Amino acid replacements in a nanobody against a DUF2963 protein

The target is a DUF2963 domain-containing protein from Paulownia witches'-broom phytoplasma, with the sequence: MYSYDGKTIYSITEYDSKTRNLIKKTLYYSNGKISYITEYNPQTGNEIKYIAYKKDGKTIDSIIEYDPQIENRTKYTLYNSDGTIKMVQTF

The starting design is a nanobody: QVQLQESGGGLVQPGGSLRLSCAASGRTSNIERASWFRQAPGKEREFVAVAHVRVGITFYADSVQGRFTVSRDDAKNTVYLQMNSLKPEDTAVYYCAIEQLISLREVAFYWGQGTQVTVSA

Folding the sequences together gives this model.
Amino acid sequence: MYSYDGKTIYSITEYDSKTRNLIKKTLYYSNGKISYITEYNPQTGNEIKYIAYKKDGKTIDSIIEYDPQIENRTKYTLYNSDGTIKMVQTF
Amino acid sequence: QVQLQESGGGLVQPGGSLRLSCAASGRTSNIERASWFRQAPGKEREFVAVAHVRVGITFYADSVQGRFTVSRDDAKNTVYLQMNSLKPEDTAVYYCAIEQLISLREVAFYWGQGTQVTVSA
């Protein structure tokens, strides 16, 4: 399922086939280039990953992975576009 | 059901500053991201800045890095965009956007109506 609001940016949302809960949302510019992707834990609804793209819609700018320990959503890992760790931080 | 109200746009000289505000009202719980986008005449809407609510991380488009700062006032449910060292290329309608987790099956994306920023000599 996706949403389109008539503006220059739209999203496509994907759901787990068994639970019908959110697993992924991809935000696109009107020209079809990806802006960012979010991934969700379908059991909690919590975001577990965010992938930002550069303006070209092909090059990854950064990745945030949230700590899977749900009760403490204050810890994250930030990755460079080549997949190496840029930063690990607790908030 | 979130309503977004933007303000603070206007006409400014190159090198000047403006602060945009985006006030959110209605059911404002579980906001994941607050973002600014802009659209210049004849161009596609483009990303400017994002604040990730839970972790406080901000990202900026390369074109505004070092000049723009996004921030939030949680007590007022308001997102700000401080724009410094403005250039004619920053001329656009600026849109606030809020991404909100509604349920296990729904994430909502809300747009403001836009505020015009014009940078001209």
């Amino acid at each position: 399922m996706y949403s389109y609001d008539g503006k220059t940016i739209y999203s496509i949302t994907e759901y787990d086939s068994k639970t019908r809960n959110l697993i992924k949302k991809t935000l696109y510019y009107s020209n079809g280039k990806i802006s960012y992707i979010t991934e969700y834990n379908p059991q909690t609804g919590n975001e577990i990953k965010y992938i930002a793209y550069k303006k070209d819609g092909k090059t990854i700018d950064s990745i945030i992975e949230y700590d899977p320990q749900i009760e403490n959503r204050t810890k994250y890992t930030l990755y460079n576009s080549d997949g190496t760790i840029k930063m690990v931080q607790t908030f | 059901q979130v309503q977004l109200q933007e303000s603070g746009g206007g006409l400014v000289q190159p090198g000047g500053s403006l602060r945009l505000s985006c006030a959110a009202s209605g059911r404002t719980s579980n906001i994941e991201r607050a973002s600014w986008f802009r659209q210049a005449p004849g161009k596609e809407r483009e990303f400017v800045a994002v604040a990730h609510v839970r972790v406080g991380i901000t990202f900026y488009a390369d074109s505004v890095q070092g000049r723009f700062t996004v921030s939030r006032d949680d007590a007022k449910n308001t997102v700000y965009l401080q724009m410094n060292s403005l250039k004619p290329e920053d001329t656009a309608v600026y849109y606030c956007a809020i991404e909100q987790l509604i349920s296990l099956r729904e994430v909502a994306f809300y747009w403001g109506q836009g505020t015009q920023v014009t940078v001209s000599a």

Residues are numbered sequentially along each chain, not by an antibody scheme. All structures and binding effects here are computed, and only experiments could confirm them.

The nanobody lies across the target's tyrosine-rich strands. In CDR1, R33 forms a salt bridge with target E47. CDR2 covers target Y50, I64, Y66, Y76 and F91, while CDR3 reaches target K25, L27 and the loops around N21 and T44. Framework residues also touch target I9, N31 and K55. Each mutant is compared with the template, the best design so far.

1. The predicted binding change for R33V+R54P+V55I is a large decrease. In the template, R33 pairs with target E47 and rests on target Y50, R54 lies against target R73, and V55 touches target Y66, Y76 and F91. The mutant has no reliable pose. Losing the salt bridge or constraining CDR2 with proline could be responsible.

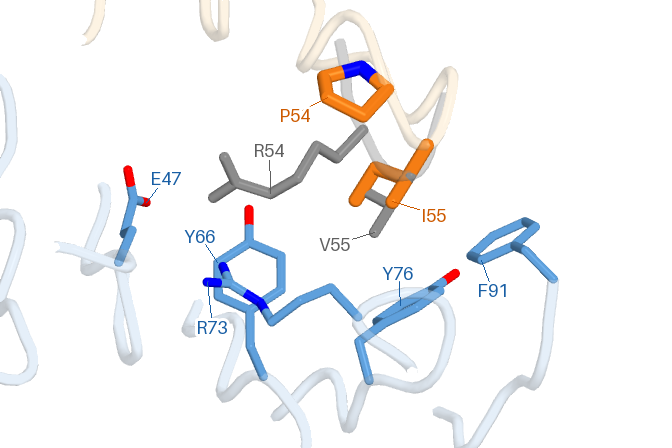
V55I and R54P laid onto the earlier pose, with old side chains gray, new ones orange, and target E47, Y66, R73, Y76 and F91 blue. Only one of the repeated predictions is pictured each time, with dashes for its possible hydrogen bonds; a bond that most other predictions lack is treated as absent in the text.

2. Following E32R+I57L, the target is predicted to be bound about as well as by the template. R32 removes a like charge near target E47 but only grazes that residue. L57 adds target I64 and F91 to its contact with Y76, while V55 loses target Y76 and F91, so the packing seems mostly redistributed. The template stays.

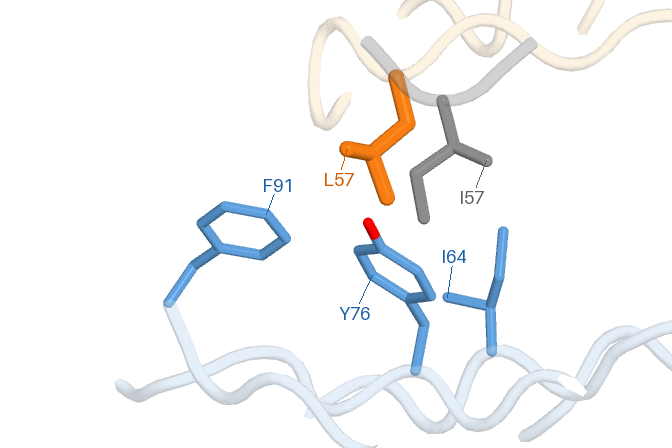
I57L with target I64, Y76 and F91.

3. Given I57N+L101V, the mutant is expected to fall short of the template. N57 trades packing on target Y76 for a hydrogen bond to target R73, and the shorter V101 no longer rests on target G45. New hydrogen bonds elsewhere apparently fail to repay the lost nonpolar contact.

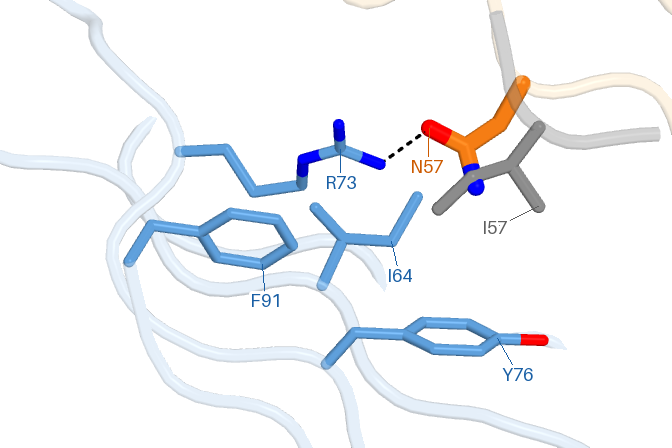
I57N with target I64, R73, Y76 and F91.

4. For R54S+L104Y, the computed change in binding is a steep drop. Serine gives up the long side chain that lay against target R73. L104 sat against target N21 and T44, its backbone hydrogen-bonded to that of target L22, and tyrosine may be too bulky there. With no dependable pose, this remains a guess.

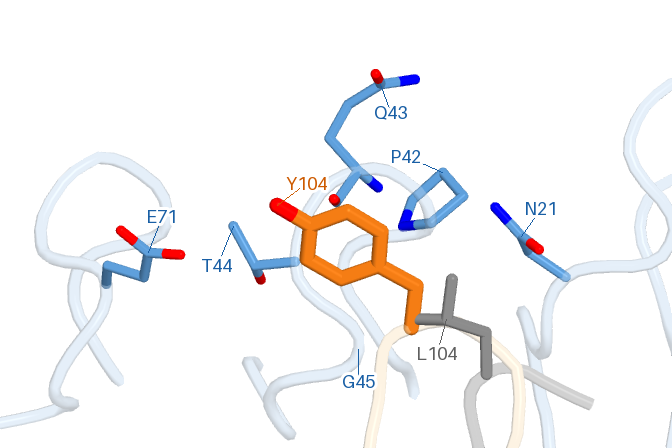
L104Y with target N21, Q43, T44 and G45.

5. After R54K+R105Q, the target is predicted to be held about as tightly as by the template. K54 keeps both the packing and the like charge at target R73. Q105 retains the hydrogen bond to target N21 but loses packing on target R20 and N21 and a bond to the target T19 backbone. Gains elsewhere, including V107 on target Y40, may compensate. Neither replacement is kept.

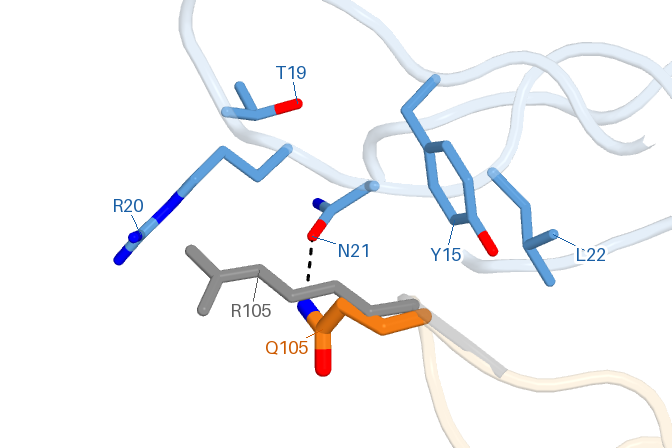
R105Q with target T19, R20 and N21.

6. With H52F+F59R, the mutant is expected to surpass the template. F52 covers target Y50 and I64 as histidine did, but with a less polar ring suited to those neighbors. R59 leaves target S62, I64 and L78 to rest on target A52 and form a salt bridge with target D61. Either or both may help, and this mutant becomes the template.

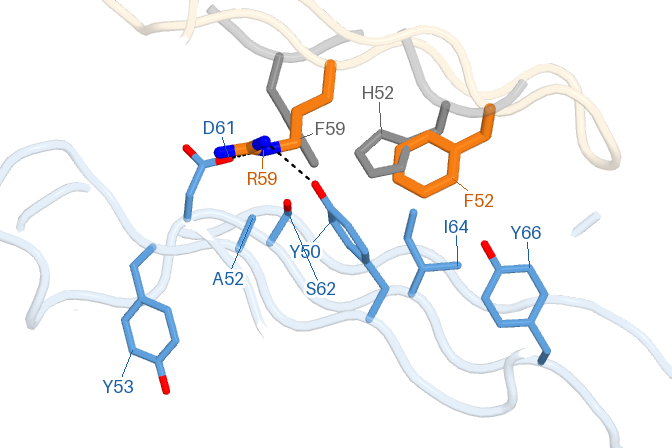
F59R and H52F with target Y50, A52, D61, S62 and I64.

7. The predicted effect of F52L+R59F is a large loss of binding. Leucine removes the ring lying on target Y50 and I64, and phenylalanine cannot pair with target D61. No credible pose emerges. Since the starting design docked with F59, suspicion falls more on L52.

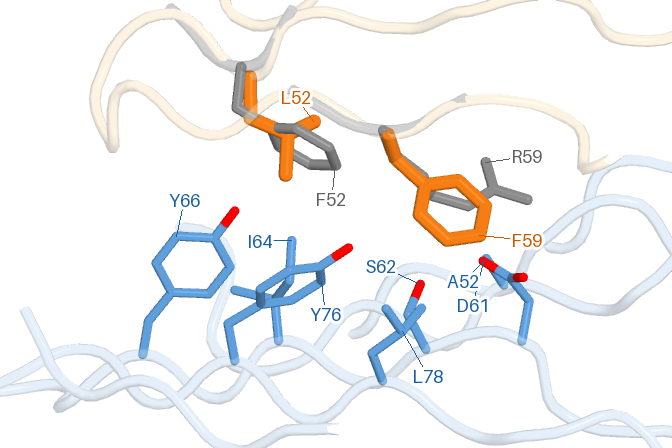
R59F and F52L laid onto the earlier pose, with target A52, D61, S62 and I64.

8. Following E106P+V107A, the target is predicted to be bound far less well than by the template. E106 only brushed target L22, while V107 packed on target Y40. Proline may distort CDR3 and alanine offers less surface, but the pose is too uncertain to show either effect.

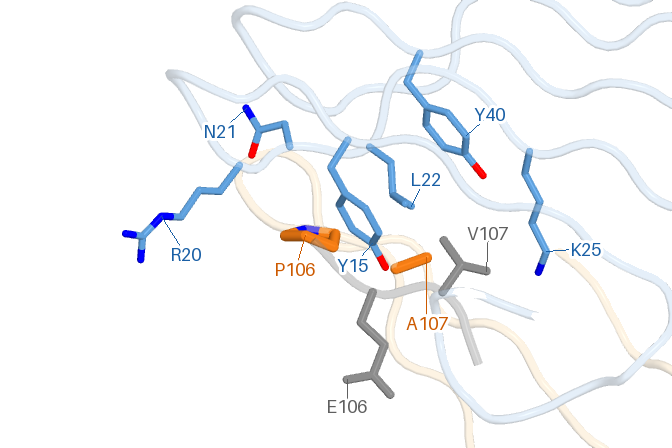
V107A and E106P with target L22, K25 and Y40.

9. Given F52L+F109L, the mutant is expected to fall far below the template. Leucines replace the ring on target Y50 and I64 and the ring on target L27, and the mutant finds no convincing pose. L52 recurs from mutant 7, hinting that hydrophobicity alone is insufficient there.

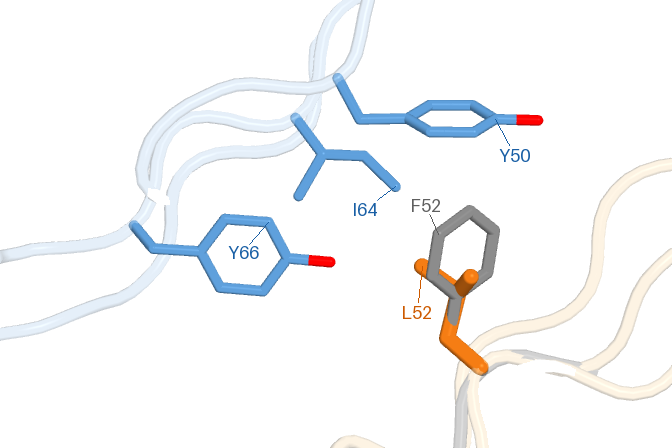
F52L laid onto the earlier pose, with target Y50, I64 and Y66.

10. The computed binding change for G56N+L101R is an increase. R101 keeps the contact with target G45, hydrogen-bonds to its backbone and extends onto target Y40. Arginine suits such a spot, with a long stem for packing and a tip that donates hydrogen bonds. N56 merely skims target F91, where glycine had no steady contact, so R101 is the likelier contributor. Both enter the template.

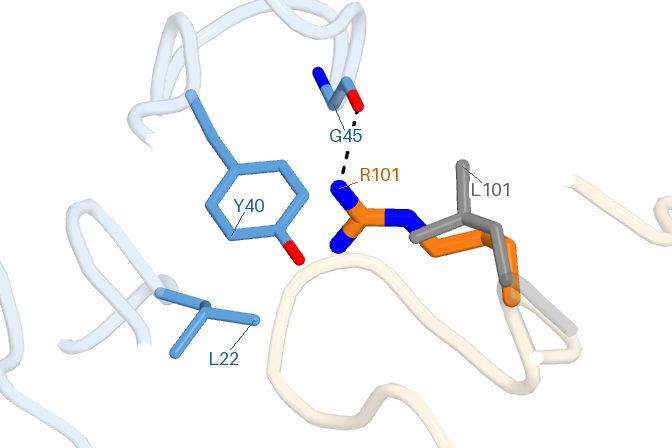
L101R with target L22, Y40 and G45.

11. After R33S+L104F, the target is predicted to be bound much more weakly than by the template. Serine cannot reproduce the salt bridge to target E47, and phenylalanine puts a ring where leucine met target N21 and T44. No trustworthy pose results. The replacements echo mutants 1 and 4, and either could be harmful.

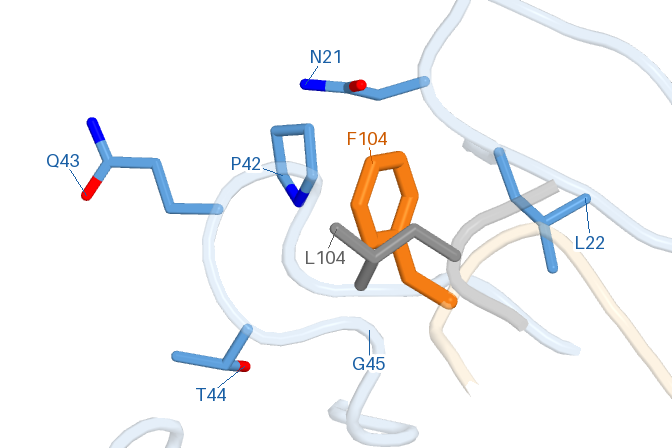
L104F with target N21, L22, T44 and G45.

12. With L104F+R105Y+V107P, the mutant is expected to trail the template. F104 shifts onto target T44 and G45, losing the backbone bond to target L22. Y105 still lies on target R20 and N21 but exchanges its hydrogen bonds to that loop for a backbone bond to target Y15. P107 keeps target L22 while losing Y40 and a backbone bond to K25. CDR3 appears less well fastened.

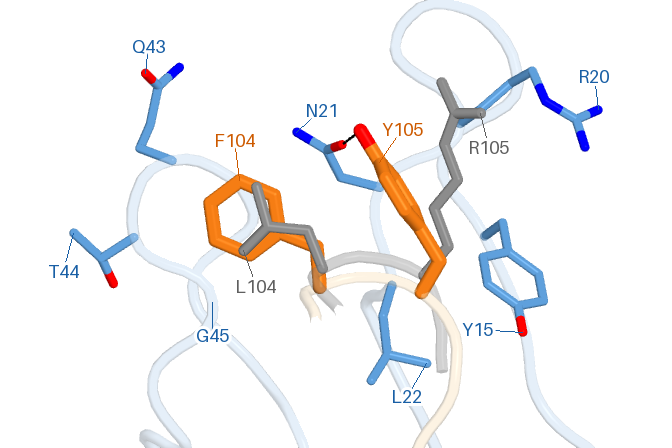
L104F and R105Y with target Y15, R20, N21, L22, T44 and G45.

13. For R59D+V107K+F109A, the predicted change in binding is a large decrease. The nanobody adopts a different pose. D59, now sharing the charge of its former partner, target D61, pairs with target K55 instead. K107 leaves target L22 and Y40, lying on target K25 and bonding to Y36, and A109 moves from target L27 to I9. The new contacts seem a poor substitute for the old arrangement.

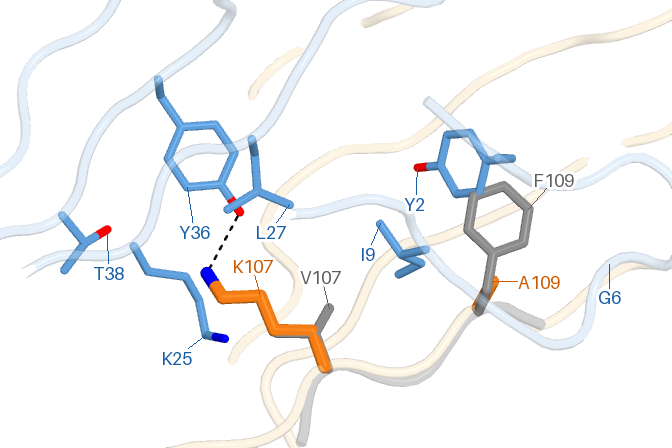
V107K and F109A with target I9, K25, L27 and Y36, the old binder laid onto the new pose.

14. Following V55M+F109V, the target is predicted to be bound worse than by the template. M55 keeps target Y66 but loses T74, and nearby I57 slips off target Y76. V109 gives up target L27 and hardly reaches K25. Packing thins in both loops, which probably explains the decline.

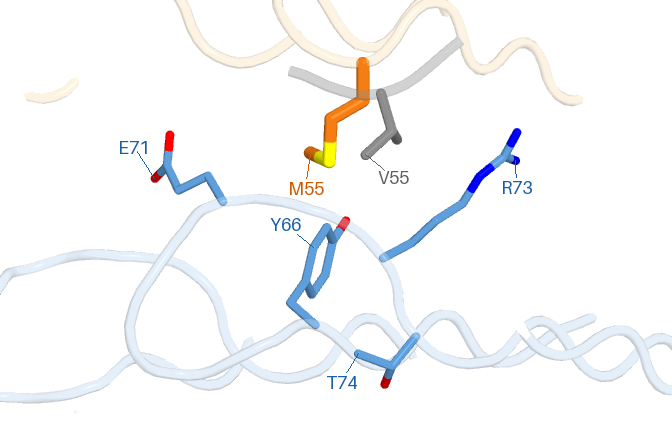
V55M with target Y66, R73 and T74.

15. Given E32R+V55P+F109D, the mutant is expected to outperform the template. R32 turns a repulsion from target E47 into a salt bridge. The compact P55 ring adds target I64 and F91 to its contacts with Y66 and T74, and R54 gains a backbone bond to target Y66. D109 exchanges packing on target L27 for a salt bridge with target K25. E32R brought no net gain in mutant 2, so any benefit may depend on context. All three join the template.

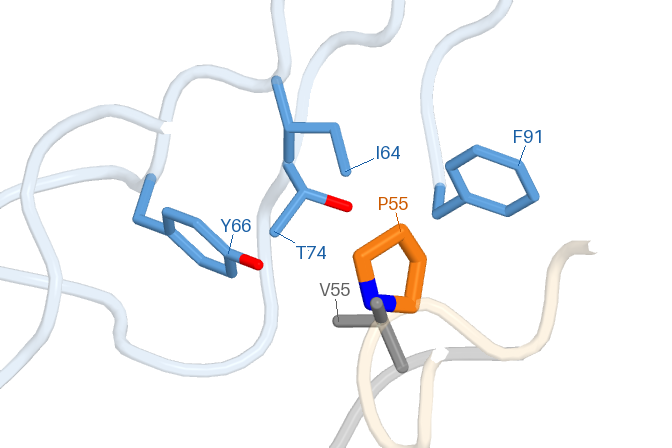
V55P with target I64, Y66, T74 and F91.

16. The predicted binding change for R32N+E99L+R101L is a decrease. N32 hydrogen-bonds to target E47 and Y66 but lacks the charge for a salt bridge. L99 still touches target K25, without glutamate's salt bridge to it or hydrogen bond to target Y36. L101 loses target Y40 and the bond to the G45 backbone. Removing these charged groups plausibly costs more than the packing gained elsewhere returns.

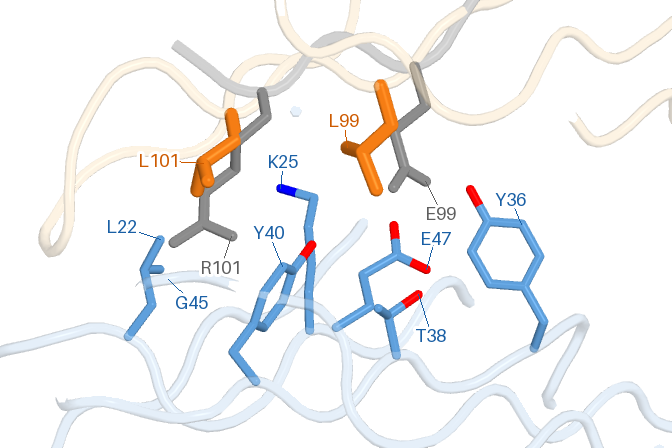
E99L and R101L with target K25, Y36, Y40 and G45.

17. After R33G+F52L+R54K, the target is predicted to be bound far worse than by the template. G33 loses target E47 and Y50, and L52 keeps target Y50 but not I64. K54 leaves target Y66 and N72 for a salt bridge with target E71. Lysine appeared tolerable there in mutant 5, making positions 33 and 52 the stronger suspects.

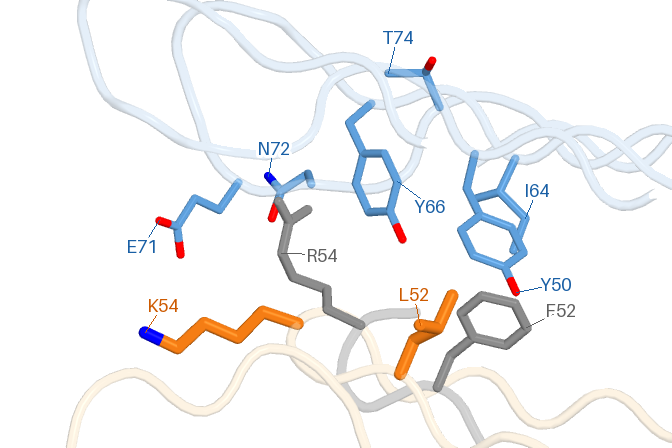
R54K and F52L with target Y50, I64, Y66, E71 and N72.

The best design is mutant 15, which carries E32R+H52F+V55P+G56N+F59R+L101R+F109D. It has a confidently modelled interface and is predicted to bind far better than the starting design. Its sequence is: QVQLQESGGGLVQPGGSLRLSCAASGRTSNIRRASWFRQAPGKEREFVAVAFVRPNITRYADSVQGRFTVSRDDAKNTVYLQMNSLKPEDTAVYYCAIEQRISLREVADYWGQGTQVTVSA

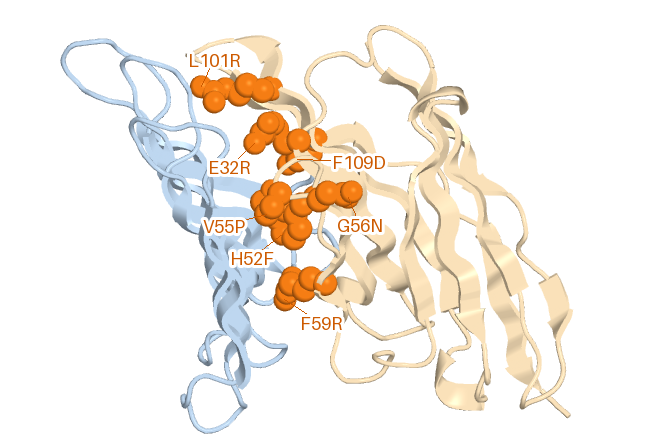
The final complex, with the target pale blue, the binder pale orange and side chains that differ from the start as orange spheres.

Since every mutant combines replacements, individual roles are inferred. The predictions favor a nonpolar CDR2 center: aromatic F52 on target Y50 and I64, with compact P55 and aliphatic I57 covering target I64, Y66, Y76 and F91. Around it they favor matched charges, with R32 and R33 facing target E47, R59 facing target D61, and E99 and D109 facing target K25. In CDR3, they favor R101 reaching target Y40 and G45, and L104, R105 and V107 holding the loop around target N21 and L22.

The predictions argue against small residues at binder position 33, leucine at 52, an acid at 59, aromatic rings at 104 and proline at 106 or 107. At 109, they discourage trading the ring for a smaller nonpolar side chain and favor an acid that can pair with the target's lysine.